Mutating an antibody against an ACT domain

The target, an ACT domain-containing protein from Methylococcales, poses a problem of mixed chemistry. Its helices and strands set oily side chains beside polar and charged ones. A binder has to cover the nonpolar surface while offering partners to any polar groups it takes away from water.

Target sequence, possibly one domain of the full protein: MRLPIIITASSNDHLLNNIMQFFLTQKVHISNVTLHTASDATATLLLSVHITDIQQLESLLEKALHLTGIINATRKK

Starting antibody Fv: VH: EVQLVQSGAEVKKPGESLKISCKGSGYNFAYYNVGWVRQMPGKGLEWMGFILPFVSFTNYAPSFQGQVTISADKSISTAYLQWSSLKASDTAMYYCARDIGLDFDTALESWGQGTLVTVSS VL: DIQMTQSPSSLSASVGDRVTITCRASQSIEDDLAWYQQKPGKAPKLLIYAASTLQSGVPSRFSGSGSGTDFTLTISSLQPEDFATYYCQQYYGEPQTFGQGTKVEIK

Here is the predicted structure of the unmutated complex.
Amino acid sequence: MRLPIIITASSNDHLLNNIMQFFLTQKVHISNVTLHTASDATATLLLSVHITDIQQLESLLEKALHLTGIINATRKK
Amino acid sequence: EVQLVQSGAEVKKPGESLKISCKGSGYNFAYYNVGWVRQMPGKGLEWMGFILPFVSFTNYAPSFQGQVTISADKSISTAYLQWSSLKASDTAMYYCARDIGLDFDTALESWGQGTLVTVSS
Amino acid sequence: DIQMTQSPSSLSASVGDRVTITCRASQSIEDDLAWYQQKPGKAPKLLIYAASTLQSGVPSRFSGSGSGTDFTLTISSLQPEDFATYYCQQYYGEPQTFGQGTKVEIK
């Protein structure tokens, strides 16, 4: 199933690269990727992930919140 | 102004290698997907895949996986499409395009002018 | 893979006509659909994204509708510069896929 994911973080290149590398190492299929920046020095990374186990994804989002500079990591409702 | 400028037309023989380029300007190159689209003579459009240059993340359509390589060099704002061994069936127009980058919308907003690749013996 | 089927594959119309082109997805793509216009020898041009959102700079005679599996591009009053080939594209899943195209010709 395709699940849209929203990650909000501090806007810097190192952090955004770390976020992408985290998801790539989790071996989930990522399809749509967009990046938005805001005037308050935050960035939003919008991912579409394809997964068969929603509870695995919820565990991955919880782990993502422990990355330095992450403000929020959620599924889009 | 967002611009994508592609390398010039190529005439090649089967078995030769080729790397064509797509240089982006007027935006932050690393943060937008660059997609590649093939159009065979007289045919429709085919999505080949994309790269997000920031992390060199690539996805390929299954029919192109292992057939081409998509890459980018952020330092010169350039994406590449590459063949190690061309076939006559690779004769086509190749477009690069940058996505629109709004929310989850990855529609292809800005297009390069195209690179015509002709492969014939 | 999500298949996109356009209808018709070609049509002939006169300036001032209302033109309707349809696109059907093999499974729900929500509203992740774009429409492109392509003239001979030129790159495609984005007309509509998110099924119904008109791209900046595109004339208001172009409109898009639909969601799920059935989508429509409408040109309310065809102009001479609108004779082209039109493509739909889904970007819901990967691979992203285009319809086969609809050629709009002058009658």

Antibody residues are marked HC (heavy chain) or LC (light chain), and numbering is sequential along each chain. Every structure and binding outcome here comes from prediction, and nothing has been measured. Each step tests a mutation against the parent sequence, meaning the best design so far. The starting antibody has no reliable placement on the target, so its contacts cannot be assigned.

1. What does HC F57D, in CDR-H2, do? It is expected to hurt. Neither version docks convincingly, so contacts offer no explanation. Chemically, a large nonpolar ring gives way to a small charged group that is costly to bury.

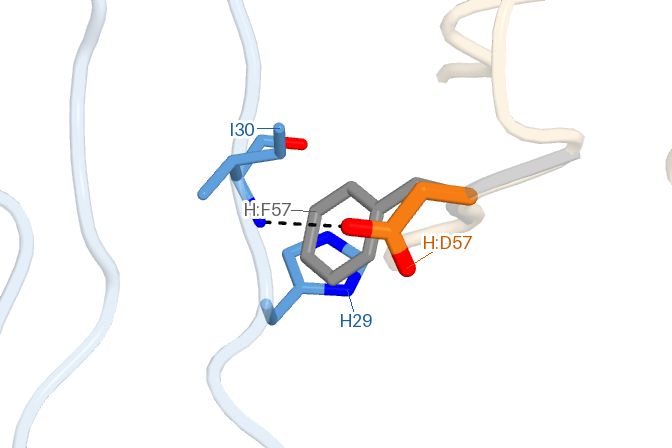
HC F57D near target H29 and I30, with the old binder laid onto the new pose, the old side chain gray, the new one orange and target residues blue. These views use one predicted model apiece and draw its polar contacts as dashes; the description keeps to bonds found in a majority of the models.

2. How does HC F104I, in CDR-H3, fare? The calculation disfavors it. Isoleucine remains hydrophobic but replaces a flat ring with a smaller, branched shape. Both poses are too uncertain to show why that matters.

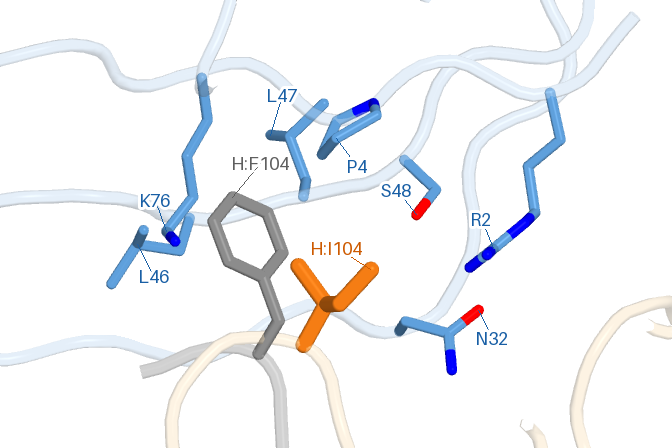
HC F104I with target residues including P4, L46, L47 and K76.

3. What about a small polar residue at the same position, HC F104S? Predicted binding is reduced, again without a trustworthy pose. Since both substitutes lose to phenylalanine, the ring's size or shape may count as well as its hydrophobicity.

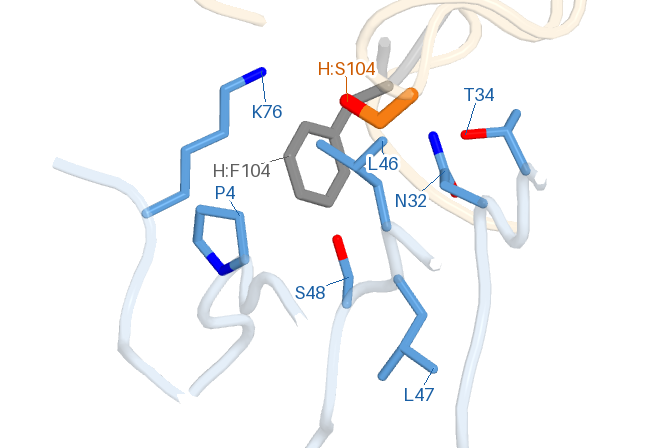
HC F104S with target residues including P4, T34, L46 and K76.

4. What follows from HC N33D in CDR-H1? This is computed to be unfavorable. Aspartate has nearly the shape of asparagine, but adds a charge and lacks its side-chain hydrogen-bond donor. The placement is still unresolved, so no particular contact can be blamed.

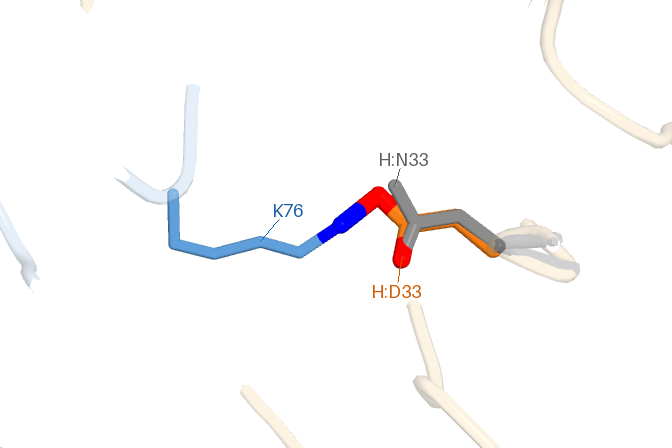
HC N33D near target K76, with the old binder laid onto the new pose.

5. How does an uncharged substitution, HC F57S, compare? The variant is expected to be a weaker binder, and its position remains uncertain. Serine and aspartate both remove the ring, which suggests that charge alone does not explain step 1.

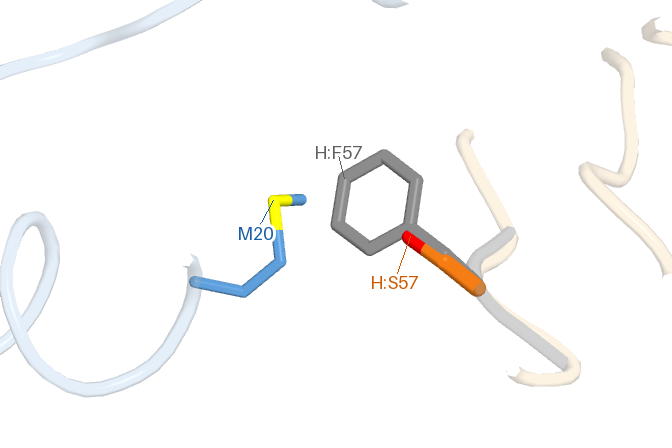
HC F57S near target M20, with the old binder laid onto the new pose.

6. What happens when LC E94Q removes a charge from CDR-L3? Predicted binding is essentially unchanged, and neither version has a dependable pose. The starting antibody remains the parent sequence.

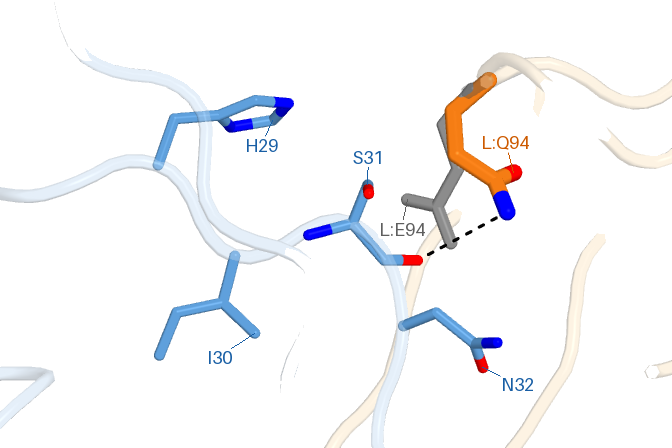
LC E94Q with target H29, I30, S31 and N32.

7. What is the effect of LC P95Y, next along the loop? It is expected to help greatly. The antibody now takes up a credible position, with the tyrosine resting against target H29. Ring-to-ring packing may contribute, and removing proline's backbone constraint may also let the loop fit differently. This step cannot separate the two effects. LC Y95 joins the parent sequence.

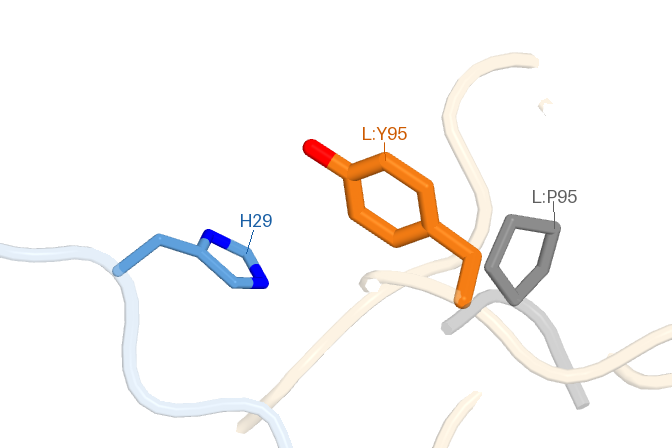
LC P95Y with target H29.

8. How does the same loop respond to LC G93I? Predicted binding is sharply reduced. The glycine only grazes target S31 and H50, yet with isoleucine the whole placement becomes unreliable. There may be little room here, or the loop may need backbone angles that glycine reaches most easily.

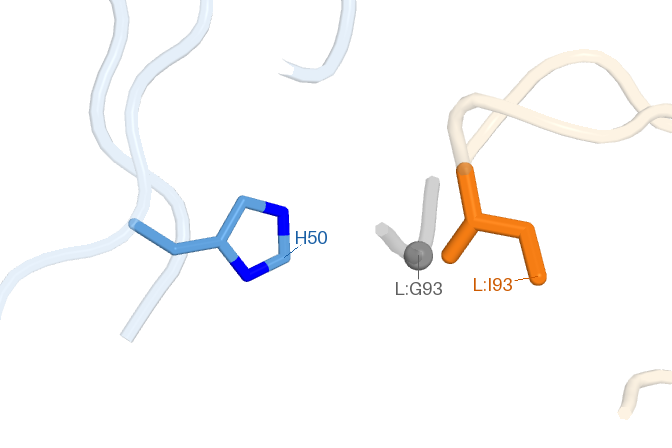
LC G93I with target H50.

9. And an aromatic residue there, LC G93Y? This is strongly disfavored by the calculation. The glycine's light contact with target S31 and H50 again gives way to an uncertain pose. Two differently shaped side chains give the same result, consistent with a need for smallness or flexibility.

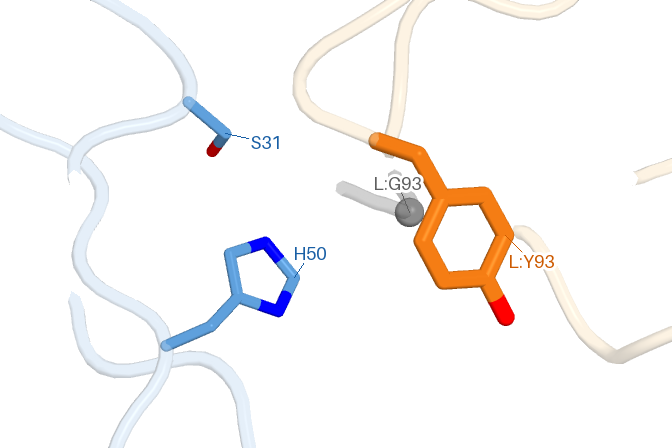
LC G93Y with target S31 and H50.

10. What does HC N33W do in CDR-H1? It is expected to hurt badly. The asparagine hydrogen-bonds to the backbone of target V33, whereas the tryptophan variant has no convincing pose. A compact, neutral amide seems to suit this strand: tryptophan is probably too bulky, and the aspartate of step 4 lacks the amide's donor.

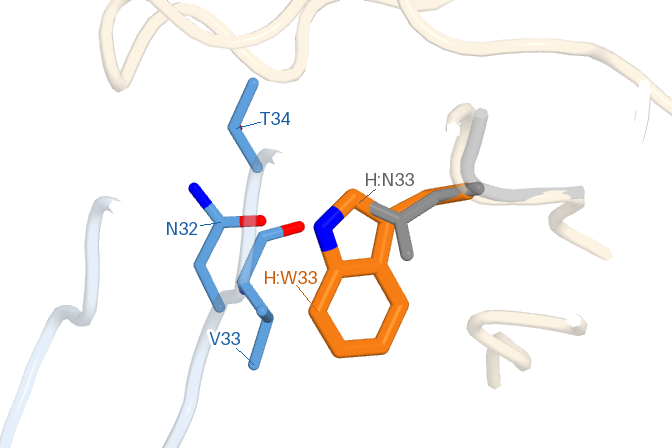
HC N33W with target N32, V33 and T34, the variant laid onto the earlier design's pose.

11. How does LC Y91H, in CDR-L3, turn out? It is computed to be favorable. The tyrosine makes no consistent target contact, and the histidine merely brushes target R2. Elsewhere, HC D103 gains a hydrogen bond to target H36 and loses its backbone bond to target T34. HC F104 stops packing on target L47, and HC T106 on target N32. The smaller ring may let the neighboring CDR-H3 settle differently, though these mixed changes do not clearly explain the gain. LC H91 is carried forward.

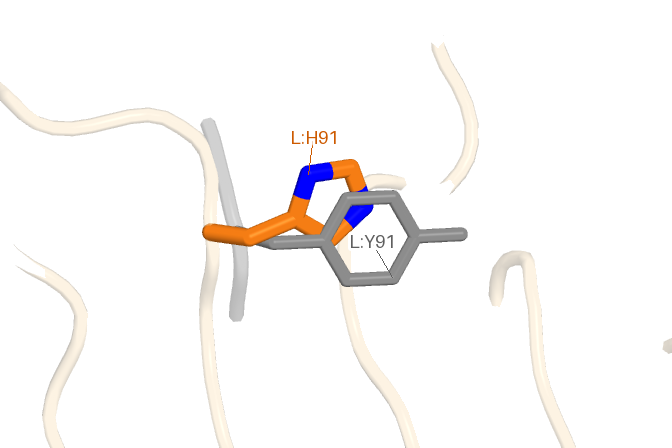
LC Y91H, with no target residue close enough to be drawn.

12. What comes of HC F104V in this parent sequence? The variant is expected to be a much weaker binder. Phenylalanine lies against target P4, I6, L46 and K76, while valine retains only K76. The contact of HC F57 with target M20 and the bond from HC D103 to target H36 also disappear. HC Y31 gains a hydrogen bond to target D13, and LC E94 bonds to target H29 through its side chain instead of its backbone, but these do not compensate. As with isoleucine and serine, the smaller residue probably cannot span this largely nonpolar patch.

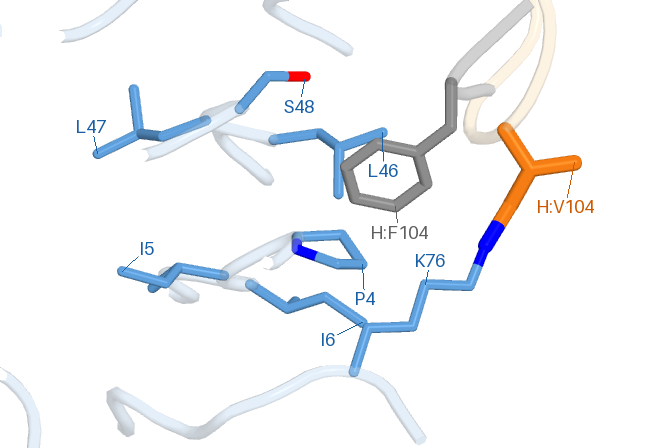
HC F104V with target residues including P4, I6, L46 and K76.

13. What does adding a hydroxyl to CDR-H2, through HC F54Y, do? Predicted binding is improved. The ring keeps its packing against target D13, L16 and L35, and the tyrosine adds a hydrogen bond to the backbone of target S11. HC F50 also gains packing on target V33, while the backbones of HC V55 and HC L102 bond to target N17 and T34, respectively. Tyrosine plausibly suits a nonpolar patch with a polar rim. HC Y54 enters the parent sequence.

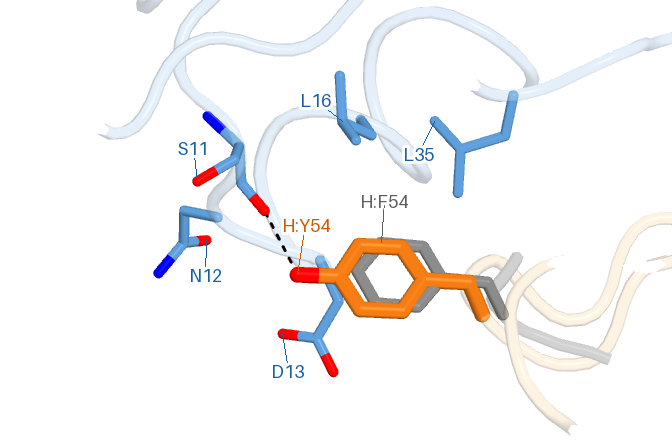
HC F54Y with target S11, N12, D13, L16 and L35.

14. How is HC D103S, in CDR-H3, judged? The calculation disfavors it. Aspartate hydrogen-bonds to target H36 and lies against target L46. Serine instead uses its backbone to bond to target T34 and H36, and loses the packing. The new contacts of HC F50, V55 and L102 from step 13 vanish, although HC Y54 gains a bond to target D13. The longer carboxylate side chain appears to be the better partner for the histidine.

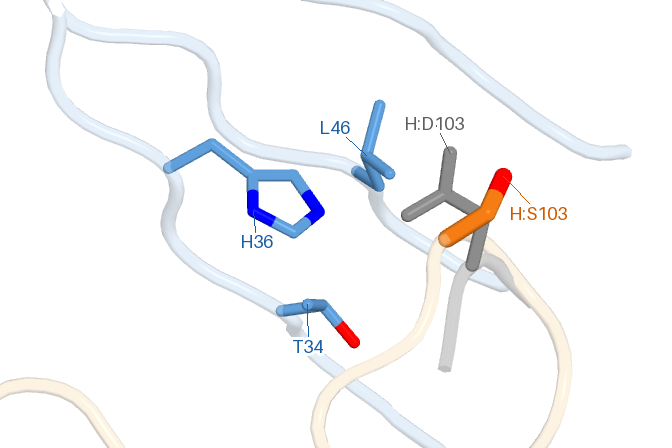
HC D103S with target T34, H36 and L46.

15. What does a charge reversal, LC E94R, do? Predicted binding stays about the same. Both residues make a backbone hydrogen bond to target H29 and pack against target H29 and H50. Together with the glutamine of step 6, this suggests that charge matters little here. The parent sequence keeps its glutamate.

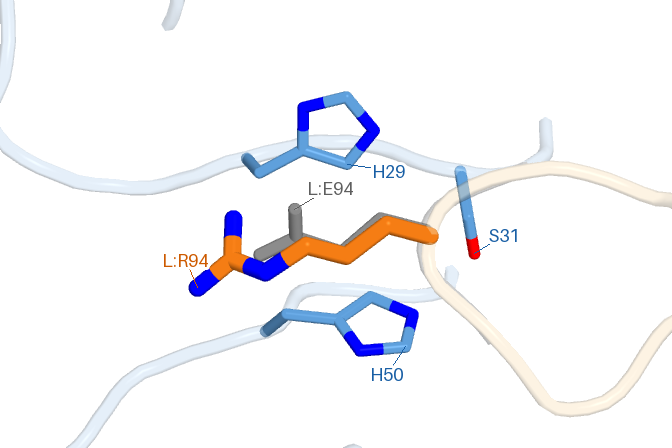
LC E94R with target H29, S31 and H50.

16. What is the result of HC T106E in CDR-H3? It is expected to hurt. Threonine just reaches target N32, and glutamate packs against it more fully. However, the same contacts of HC F50, V55 and L102 are lost as in step 14, and HC Y54 again bonds to target D13. The longer, charged side chain may nudge the antibody out of its better fit.

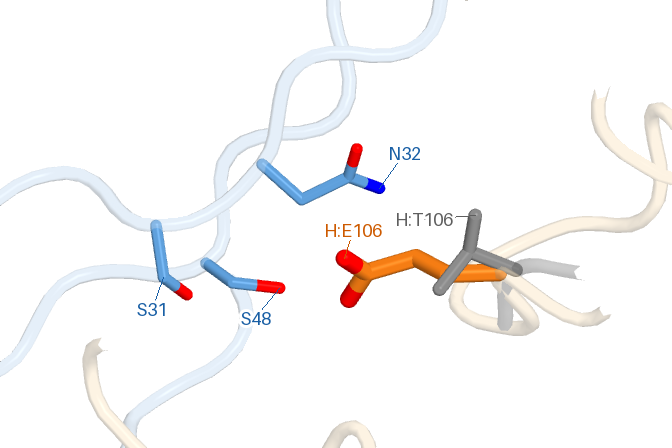
HC T106E with target S31, N32 and S48.

17. How does a larger ring, HC F57W, perform in CDR-H2? It is computed to be unfavorable. Phenylalanine covers target M20, L24, I30 and V33. Tryptophan gives up target L24 and extends onto target S31 and N32, while HC F50 loses its packing on target S31, N32 and V33. HC Y54 gains a bond to target D13. The bigger ring seems to crowd out its neighbor. With aspartate and serine also disfavored, phenylalanine looks well matched in size and chemistry.

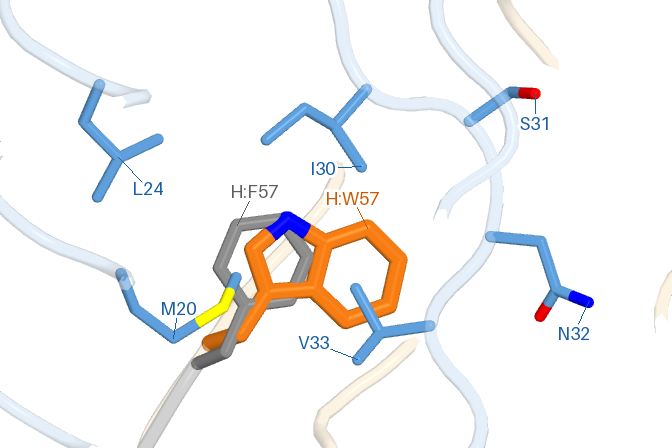
HC F57W with target M20, L24, I30, S31, N32 and V33.

The best design overall comes from step 13 and combines LC P95Y, LC Y91H and HC F54Y. It is expected to be a far stronger binder than the start, and its interface is predicted with confidence.

Final sequence: VH: EVQLVQSGAEVKKPGESLKISCKGSGYNFAYYNVGWVRQMPGKGLEWMGFILPYVSFTNYAPSFQGQVTISADKSISTAYLQWSSLKASDTAMYYCARDIGLDFDTALESWGQGTLVTVSS VL: DIQMTQSPSSLSASVGDRVTITCRASQSIEDDLAWYQQKPGKAPKLLIYAASTLQSGVPSRFSGSGSGTDFTLTISSLQPEDFATYYCQQHYGEYQTFGQGTKVEIK

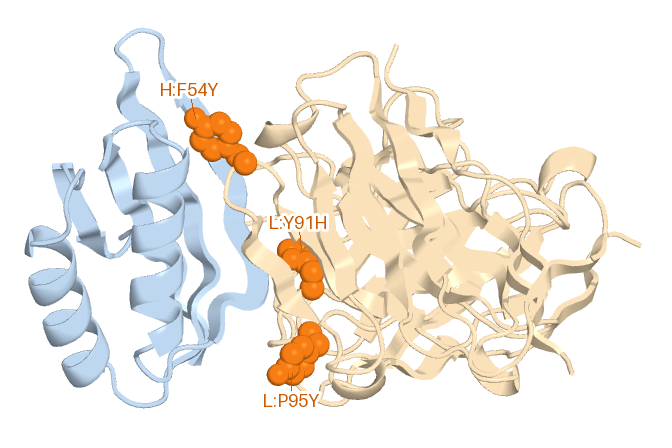
The whole final complex, with the target pale blue, the binder pale orange and side chains that differ from the start shown as orange spheres.

What does this target want from a binder? The predictions favor aromatic rings fitted to separate patches: HC F57 over target M20, L24, I30 and V33; HC F104 over target P4, L46, L47 and K76; HC Y54 on target L16 and L35, with a bond to the S11 backbone; and LC Y95 against target H29. Between these, they favor a small amide at HC 33 for target N32 and the V33 backbone, and aspartate at HC 103 for target H36. Histidine is preferred to tyrosine at LC 91, probably for indirect reasons. The final model also has salt bridges from LC E30 and D32 to target R2 and from framework HC K74 to target D13, though no step tests them.

LC 94 appears tolerant of different charges. The changes to avoid, by these predictions, are bulk at LC 93, bulk or negative charge at HC 33, smaller residues at HC 104, serine at HC 103, glutamate at HC 106, and either small polar residues or tryptophan at HC 57.